Designing a nanobody against a bacterial DUF4116 domain-containing protein

Target sequence: MDWNSKEDVLKIVKNDGFALRFASERLKDDKEIVLEALKGNGYTLRFASERLKDDKEIVLEAVSKDGWGLKYVSDRLKDDKEVVLEAIKNNGLALAYASNRVQAEIIKKGKLTRKNKLKKARGAK

Starting nanobody, numbered sequentially along the chain: QVQLQESGGGLVQAGGSLRLSCAASGSDISNNFVGWYRQAPGKQREFVAISRKTYVKYAGSVKGRFTISRDNAKNTVYLQMNSLEPEDTAVYYCNVDTKSGDYWGQGTQVTVSA

Computed backbone of the complex, before any changes:
Amino acid sequence: MDWNSKEDVLKIVKNDGFALRFASERLKDDKEIVLEALKGNGYTLRFASERLKDDKEIVLEAVSKDGWGLKYVSDRLKDDKEVVLEAIKNNGLALAYASNRVQAEIIKKGKLTRKNKLKKARGAK
Amino acid sequence: QVQLQESGGGLVQAGGSLRLSCAASGSDISNNFVGWYRQAPGKQREFVAISRKTYVKYAGSVKGRFTISRDNAKNTVYLQMNSLEPEDTAVYYCNVDTKSGDYWGQGTQVTVSA
Repeated sequence: MDWNSKEDVLKIVKNDGFALRFASERLKDDKEIVLEALKGNGYTLRFASERLKDDKEIVLEAVSKDGWGLKYVSDRLKDDKEVVLEAIKNNGLALAYASNRVQAEIIKKGKLTRKNKLKKARGAK
Repeated sequence: QVQLQESGGGLVQAGGSLRLSCAASGSDISNNFVGWYRQAPGKQREFVAISRKTYVKYAGSVKGRFTISRDNAKNTVYLQMNSLEPEDTAVYYCNVDTKSGDYWGQGTQVTVSA
């Protein structure tokens, strides 16, 4: 097993995405390798390069598979409302990993939406 | 909720060997990352070795001299340390890294005299 061989690492991560942790730094920065690992579990984003943790396409794939992946994205993308909304679709608790600004914005919008639904329901006859 | 207890540390002369053990309780280590880290006085804790299933990786400074292994039936991780050097003197920590948490033992002292 050669952890610097793209062919070898692709075979292993297809069967166990967590094996990405052992890959060379070059291959942890390889989009194809990382996307393959993410198919098994979005949590494997933890082991990708910092560049790929800041790549919005990669990050959206990860959090769509596992909202807990939001813990490991870059600070910039924790402040990205689209990324955060995708993460909380499957796990509302992932909101805790978003930036304070985005957390507050989402909570405020949810409260306003509930108020509007209650006003509409009470006014409907 | 994983608890780790290291043992096997001690004083050894340069060129000698030690085997560290880490008994885990509270969770099965079979599908988790297990590893060894060390901290010398006045230094940051540093990576020594890590394993998952049959996969292993070592810090460059210990490669070829140290071997990580596990016995899943005993829920135990080992570090075989050969050809010890004074620079290997440190407190050695066992680590189990799970999706739910990162767990550490209390450490075992290894001292290598010249």

Every structure and binding change described here is a computational prediction, not an experimental observation.

1. The starting nanobody is our parent sequence, and the replacements are Tyr55→Phe and Val56→Thr, in CDR2. Tyr55 rests against the target's Trp3, Ile12, Ala19 and Phe22, while Val56 only grazes Trp3 and Phe22. Is this a gain or a loss for binding? Prediction: seemingly a large loss. The mutant has no reliable bound position, so we cannot tell whether removing one hydroxyl or adding the other matters more.

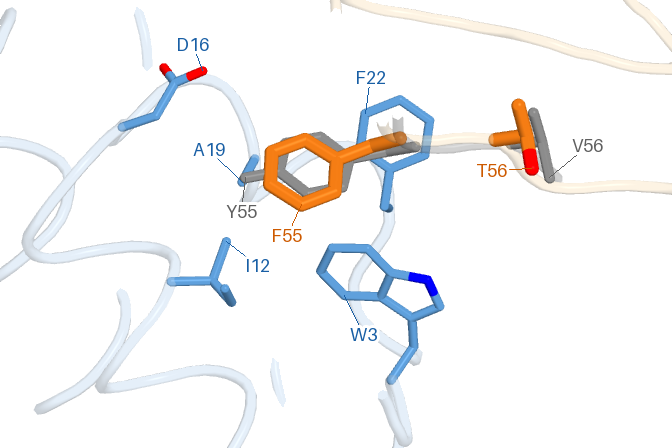
Tyr55→Phe and Val56→Thr near target Trp3, Ile12, Ala19 and Phe22, with old side chains gray, new ones orange and target residues blue. Here and below, any dashes link polar atoms that lie close in one sampled model; the text goes by what most predictions agree on, which may be fewer bonds.

2. Now pair Tyr55→Phe with Lys99→Arg. In CDR3, Lys99 lies against target Tyr43 and forms a salt bridge with Asp66. Does the target get a stronger partner than the parent sequence? Prediction: no, a weaker one. Both new side chains keep their predecessors' partners, so the contacts do not explain the decline.

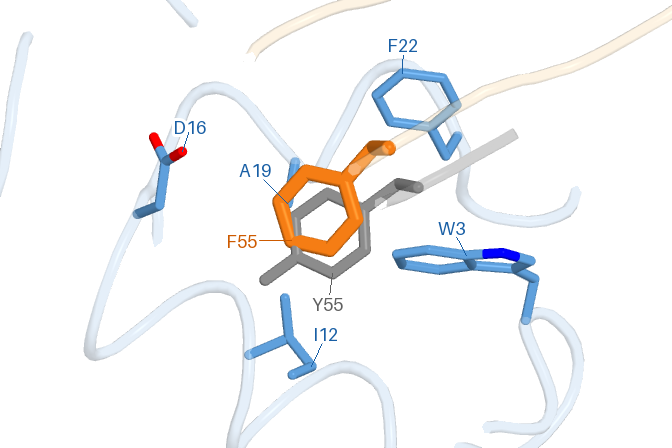
Tyr55→Phe beside target Trp3, Ile12, Ala19 and Phe22.

3. Consider Ile50→Asn with Arg52→Met, both in CDR2. Ile50 packs against target Arg21 and Phe22; Arg52 pairs with Asp16 and leans on Phe18 and Phe22. Is this an upgrade? Prediction: no, a steep downgrade, with no convincing bound arrangement. Putting an amide on a greasy surface may be costly, as may leaving Asp16 without a polar partner at position 52.

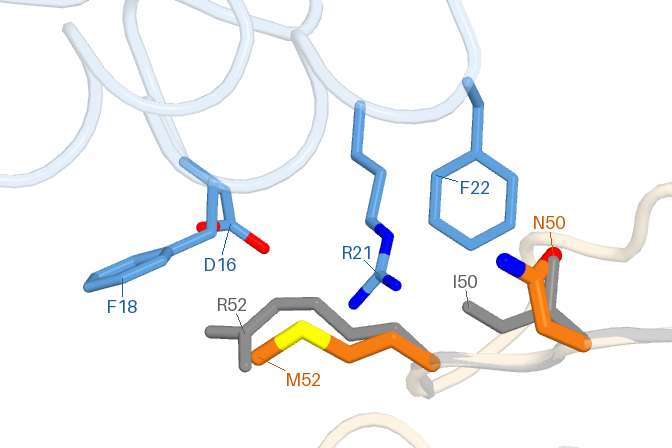
Arg52→Met and Ile50→Asn, laid onto the parent's pose, with target Asp16, Phe18, Arg21 and Phe22.

4. Ile50→Gly and Tyr55→Leu shrink two side chains that touch target Phe22. Gain or loss, in your view? Prediction: seemingly a loss. Gly50 hardly reaches Phe22, and Leu55 lets go of Ala19. The binder's Tyr37 and Asn95 gain hydrogen bonds to Arg21, and its Arg52 packs against Asp16. However, its Phe33 leaves Phe18 and Phe47, and its Lys53 loses a salt bridge to Asp16. Removing bulk probably shifts the interface, at a cost the new bonds do not repay.

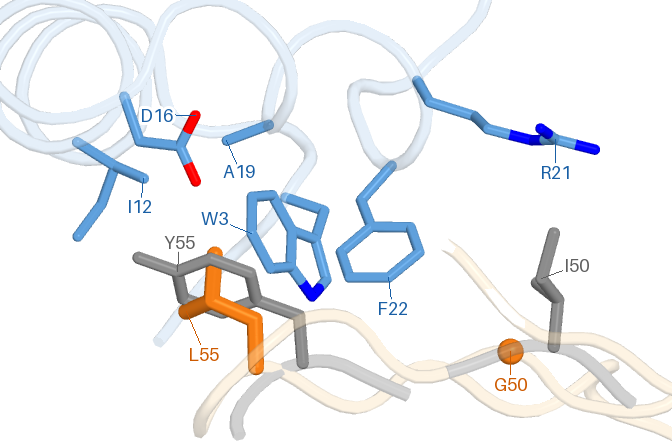
Tyr55→Leu and Ile50→Gly among target Trp3, Ile12, Ala19, Arg21 and Phe22.

5. Take Tyr55→Phe with Asp97→Glu. From CDR3, Asp97 makes salt bridges to both Arg21 and Arg46 of the target. Would this mutant be a stronger partner? Prediction: no, a much weaker one, with no dependable placement. Glutamate keeps the charge but adds a carbon, which may suit the arginine pair poorly, though Phe55 could also be responsible.

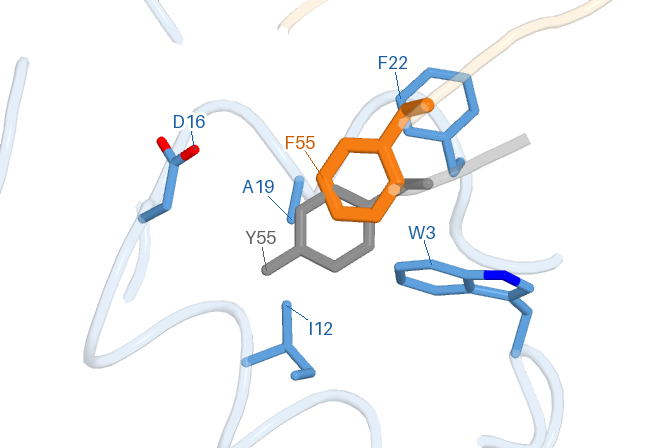
Tyr55→Phe with target Trp3, Ile12, Ala19 and Phe22.

6. Next come Ile50→Leu, at the contact with target Arg21 and Phe22, and Tyr55→Met, on the patch around Trp3. Is the pair an upgrade? Prediction: yes, an upgrade, and it becomes the parent sequence. Leu50 keeps both partners, while Met55 touches Trp3, Ala19 and Phe22. Leucine's different branching or methionine's flexibility may fit these nonpolar surfaces more comfortably; we cannot credit either alone.

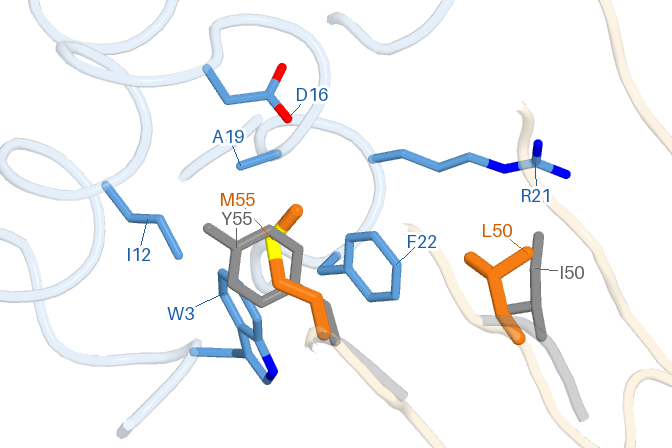
Tyr55→Met and Ile50→Leu against target Trp3, Ile12, Ala19, Arg21 and Phe22.

7. What about Arg52→Tyr with Thr98→Ala? Arg52 bridges to target Asp16 and touches Phe18 and Phe22, whereas Thr98, in CDR3, just brushes Tyr43. Does binding gain or lose? Prediction: seemingly it gains, and both replacements join the parent sequence. Tyr52 hydrogen-bonds to Asp16 and packs against it and both phenylalanines. Ala98 stays marginal, and the binder's Lys57 loses a hydrogen bond to the Phe22 backbone. Tyrosine plausibly suits an acid bordered by aromatic rings, although its effect is not isolated.

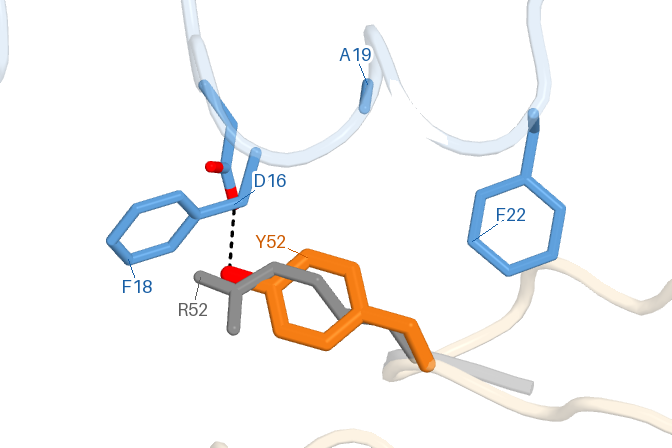
Arg52→Tyr beside target Asp16, Phe18, Ala19 and Phe22.

8. Suppose we make Leu50→Ile and Met55→Phe. Leu50 meets target Arg21 and Phe22, and in the current model Met55 reaches Ile12 as well as Trp3, Ala19 and Phe22. Is this a stronger partner than the parent sequence? Prediction: no, a weaker one. The same target residues are touched, so the contacts offer no explanation. The result is consistent with shape favoring the leucine and methionine pairing.

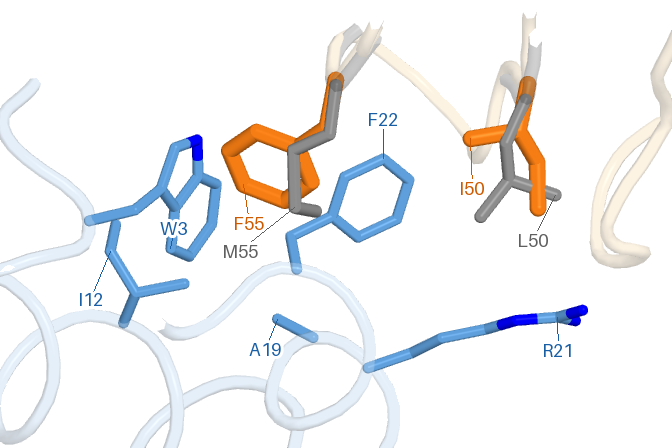
Met55→Phe and Leu50→Ile with target Trp3, Ile12, Ala19, Arg21 and Phe22.

9. Here are Leu50→Thr and Val56→Ile. Leu50 spans target Arg21 and Phe22, while Val56 only skims Phe22. An upgrade? Prediction: no, a major downgrade. Thr50 keeps Phe22 but loses Arg21, and Ile56 remains peripheral. The binder's Lys57 is no longer near the like-charged target Lys28, yet that brings no rescue. Threonine may be too short and polar here, though Ile56 could contribute.

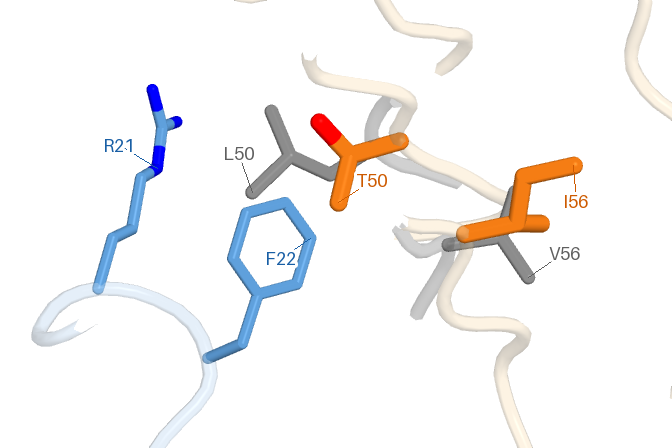
Leu50→Thr and Val56→Ile near target Arg21 and Phe22.

10. Leu50→Glu puts an acid where leucine touches target Arg21 and Phe22, and Lys99→Ile removes the charge paired with target Asp66. Would you call it a gain or a loss? Prediction: seemingly a loss. Glu50 forms a salt bridge with Arg21 and still touches Phe22; Ile99 settles against Phe18 and Tyr43. The new bridge may not repay both the lost one and the cost of drawing a carboxylate out of water.

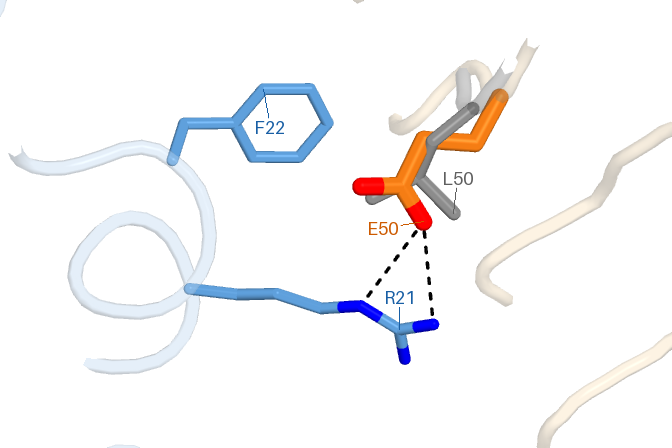
Leu50→Glu next to target Arg21 and Phe22.

11. Turn to Phe33→Val and Lys57→Tyr. Phe33, in CDR1, nestles among target Phe18, Arg21, Phe22 and Phe47. Lys57, in CDR2, lies on Phe22 near the positive Lys28. Does the target gain a stronger partner? Prediction: no, a far weaker one, with no trustworthy docked position. Valine is probably too small to fill the ring's place, and any relief of charge repulsion at position 57 fails to compensate.

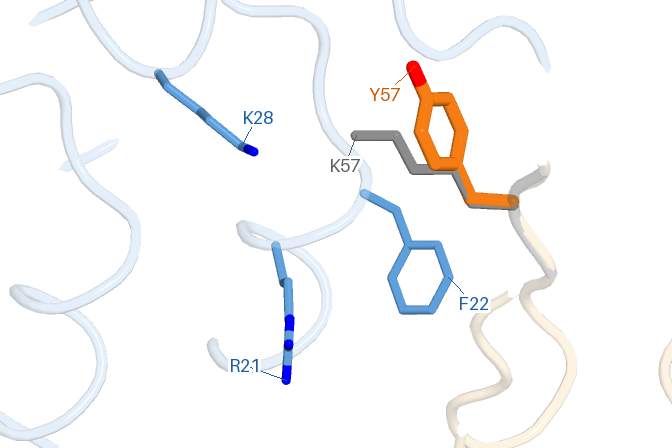
Lys57→Tyr, laid onto the parent's pose, near target Arg21, Phe22 and Lys28.

12. Try Phe33→Leu, within that same aromatic cluster, and Lys99→Arg, at the salt bridge to target Asp66. Is this an upgrade? Prediction: no, a severe downgrade, and the bound geometry is uncertain. Since arginine preserves the charge, suspicion falls mainly on Leu33, which is nonpolar but lacks a broad, flat ring.

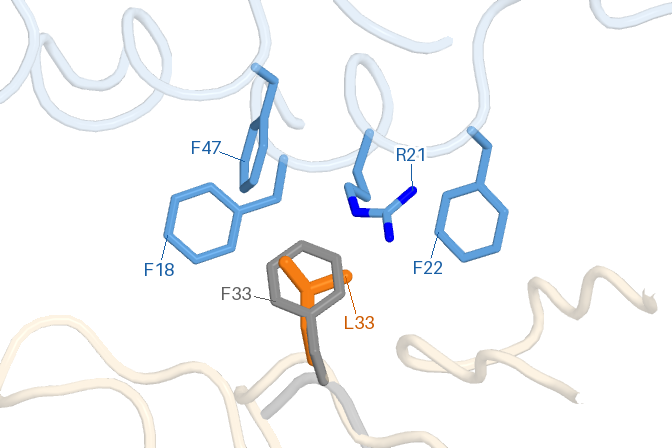
Phe33→Leu amid target Phe18, Arg21, Phe22 and Phe47.

13. Now combine Asn32→Glu with Lys99→Arg. Asn32, in CDR1, has no lasting target contact, and Lys99 pairs with target Asp66. Gain or loss? Prediction: seemingly a gain, and both enter the parent sequence. Arg99 keeps the salt bridge and adds packing against Tyr43, perhaps because its flat guanidinium group suits an aromatic neighbor. Glu32 makes no steady contact but could act indirectly. Arg99 also appears in two losing mutants, so its own contribution remains uncertain.

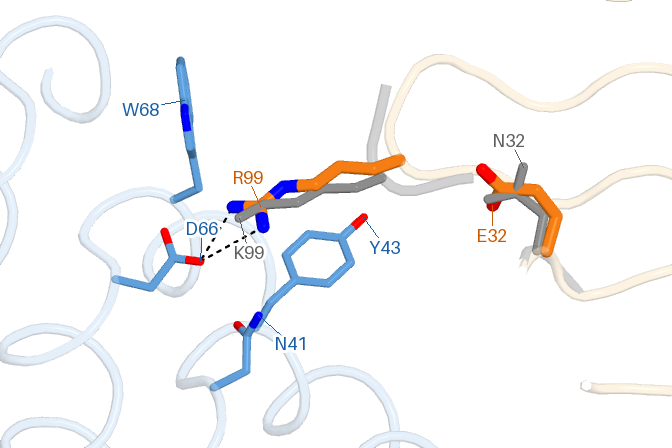
Lys99→Arg and Asn32→Glu, with target Asn41, Tyr43, Asp66 and Trp68.

14. In Phe33→Ile with Lys57→Leu, aliphatic side chains replace the ring among the target's phenylalanines and the lysine on its Phe22. Is the result a stronger partner? Prediction: no, a much weaker one, which cannot be placed with confidence. Alongside valine and leucine, this suggests that hydrophobicity alone is insufficient at position 33, although each test carries a second replacement.

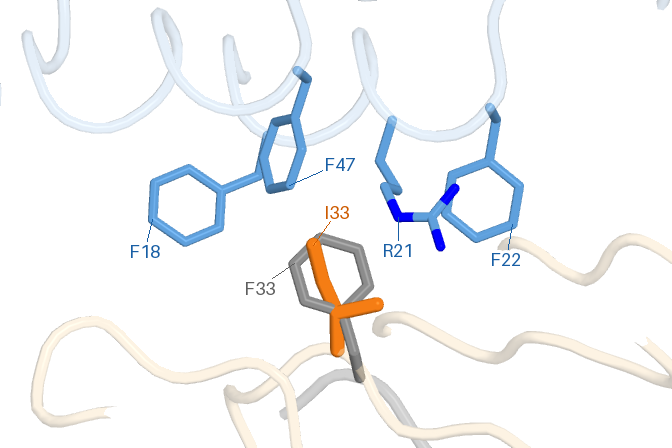
Phe33→Ile among target Phe18, Arg21, Phe22 and Phe47.

15. Consider Ser51→Tyr and Lys57→Ser in CDR2. Ser51 scarcely touches target Phe22, while Lys57 lies against it, close to Lys28. Is this an upgrade? Prediction: no, a sharp downgrade, without a credible bound arrangement. A bulky Tyr51 may disturb the loop, or Ser57 may give up useful packing. Lys57 could be worth keeping despite its like-charged neighbor.

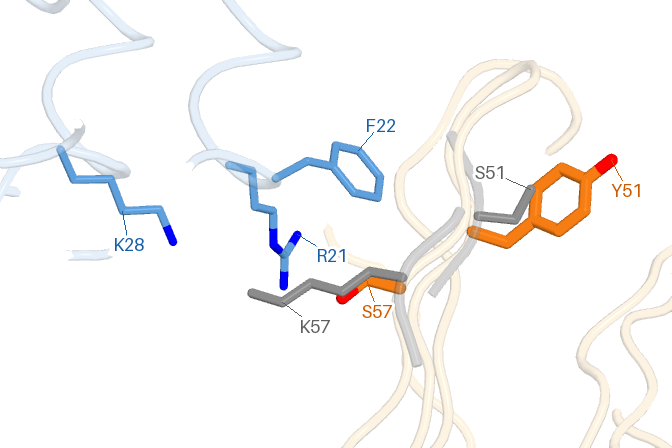
Lys57→Ser and Ser51→Tyr near target Arg21, Phe22 and Lys28.

16. Take Val56→Ser with Asp97→Glu. Val56 sits at the fringe of target Phe22, and Asp97 engages target Arg21 and Arg46. Is it a gain or a loss? Prediction: seemingly a large loss. Glu97 keeps both salt bridges and adds packing on Arg46, while Ser56 grazes Trp3 and Phe22, so the contacts do not account for it. Strain from the longer acid or a change in CDR2's shape is possible.

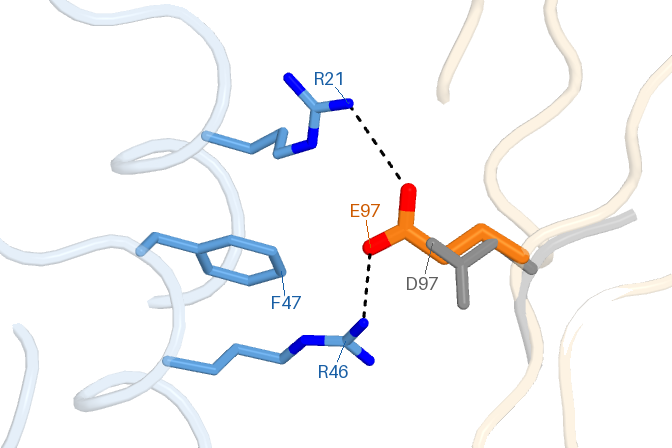
Asp97→Glu beside target Arg21, Arg46 and Phe47.

The best design overall is mutant 13, carrying Asn32→Glu, Ile50→Leu, Arg52→Tyr, Tyr55→Met, Thr98→Ala and Lys99→Arg. It is predicted to bind far better than the starting nanobody, with a confidently modelled interface.

Final sequence: QVQLQESGGGLVQAGGSLRLSCAASGSDISNEFVGWYRQAPGKQREFVALSYKTMVKYAGSVKGRFTISRDNAKNTVYLQMNSLEPEDTAVYYCNVDARSGDYWGQGTQVTVSA

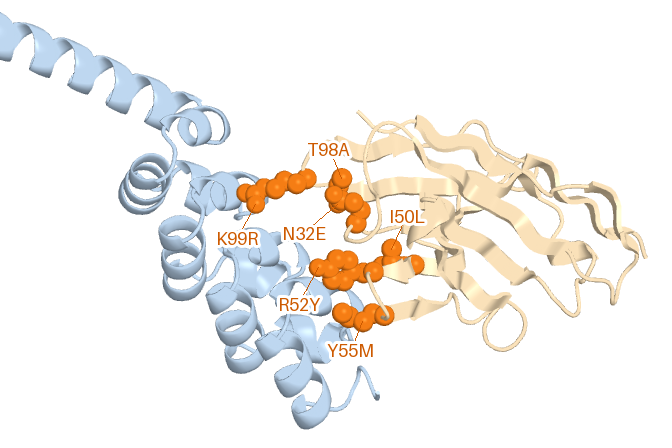
The whole final complex, with the target pale blue, the binder pale orange and side chains that differ from the start as orange spheres.

What, then, does this target want? The predictions favor close packing around its helical residues Phe18, Arg21 and Phe22. In the binder, that means an aromatic Phe33, which also reaches Phe47, a nonpolar Leu50, and a flexible Met55 on the patch formed by Trp3, Ile12, Ala19 and Phe22. Tyr52 offers a ring to the phenylalanines and a hydrogen bond to Asp16.

Around this core, the predictions favor complementary charges: the binder's Lys53 for Asp16, its short, acidic Asp97 for Arg21 and Arg46, and its Arg99 for Asp66 and the neighboring Tyr43 ring.

They disfavor aliphatic residues at binder position 33, tiny or polar ones at 50, phenylalanine at 55 and glutamate at 97. Every mutant that replaces Val56 or Lys57 also fares much worse in the modelling. Because all replacements come in pairs, these preferences are inferences from recurring patterns, not effects established one residue at a time.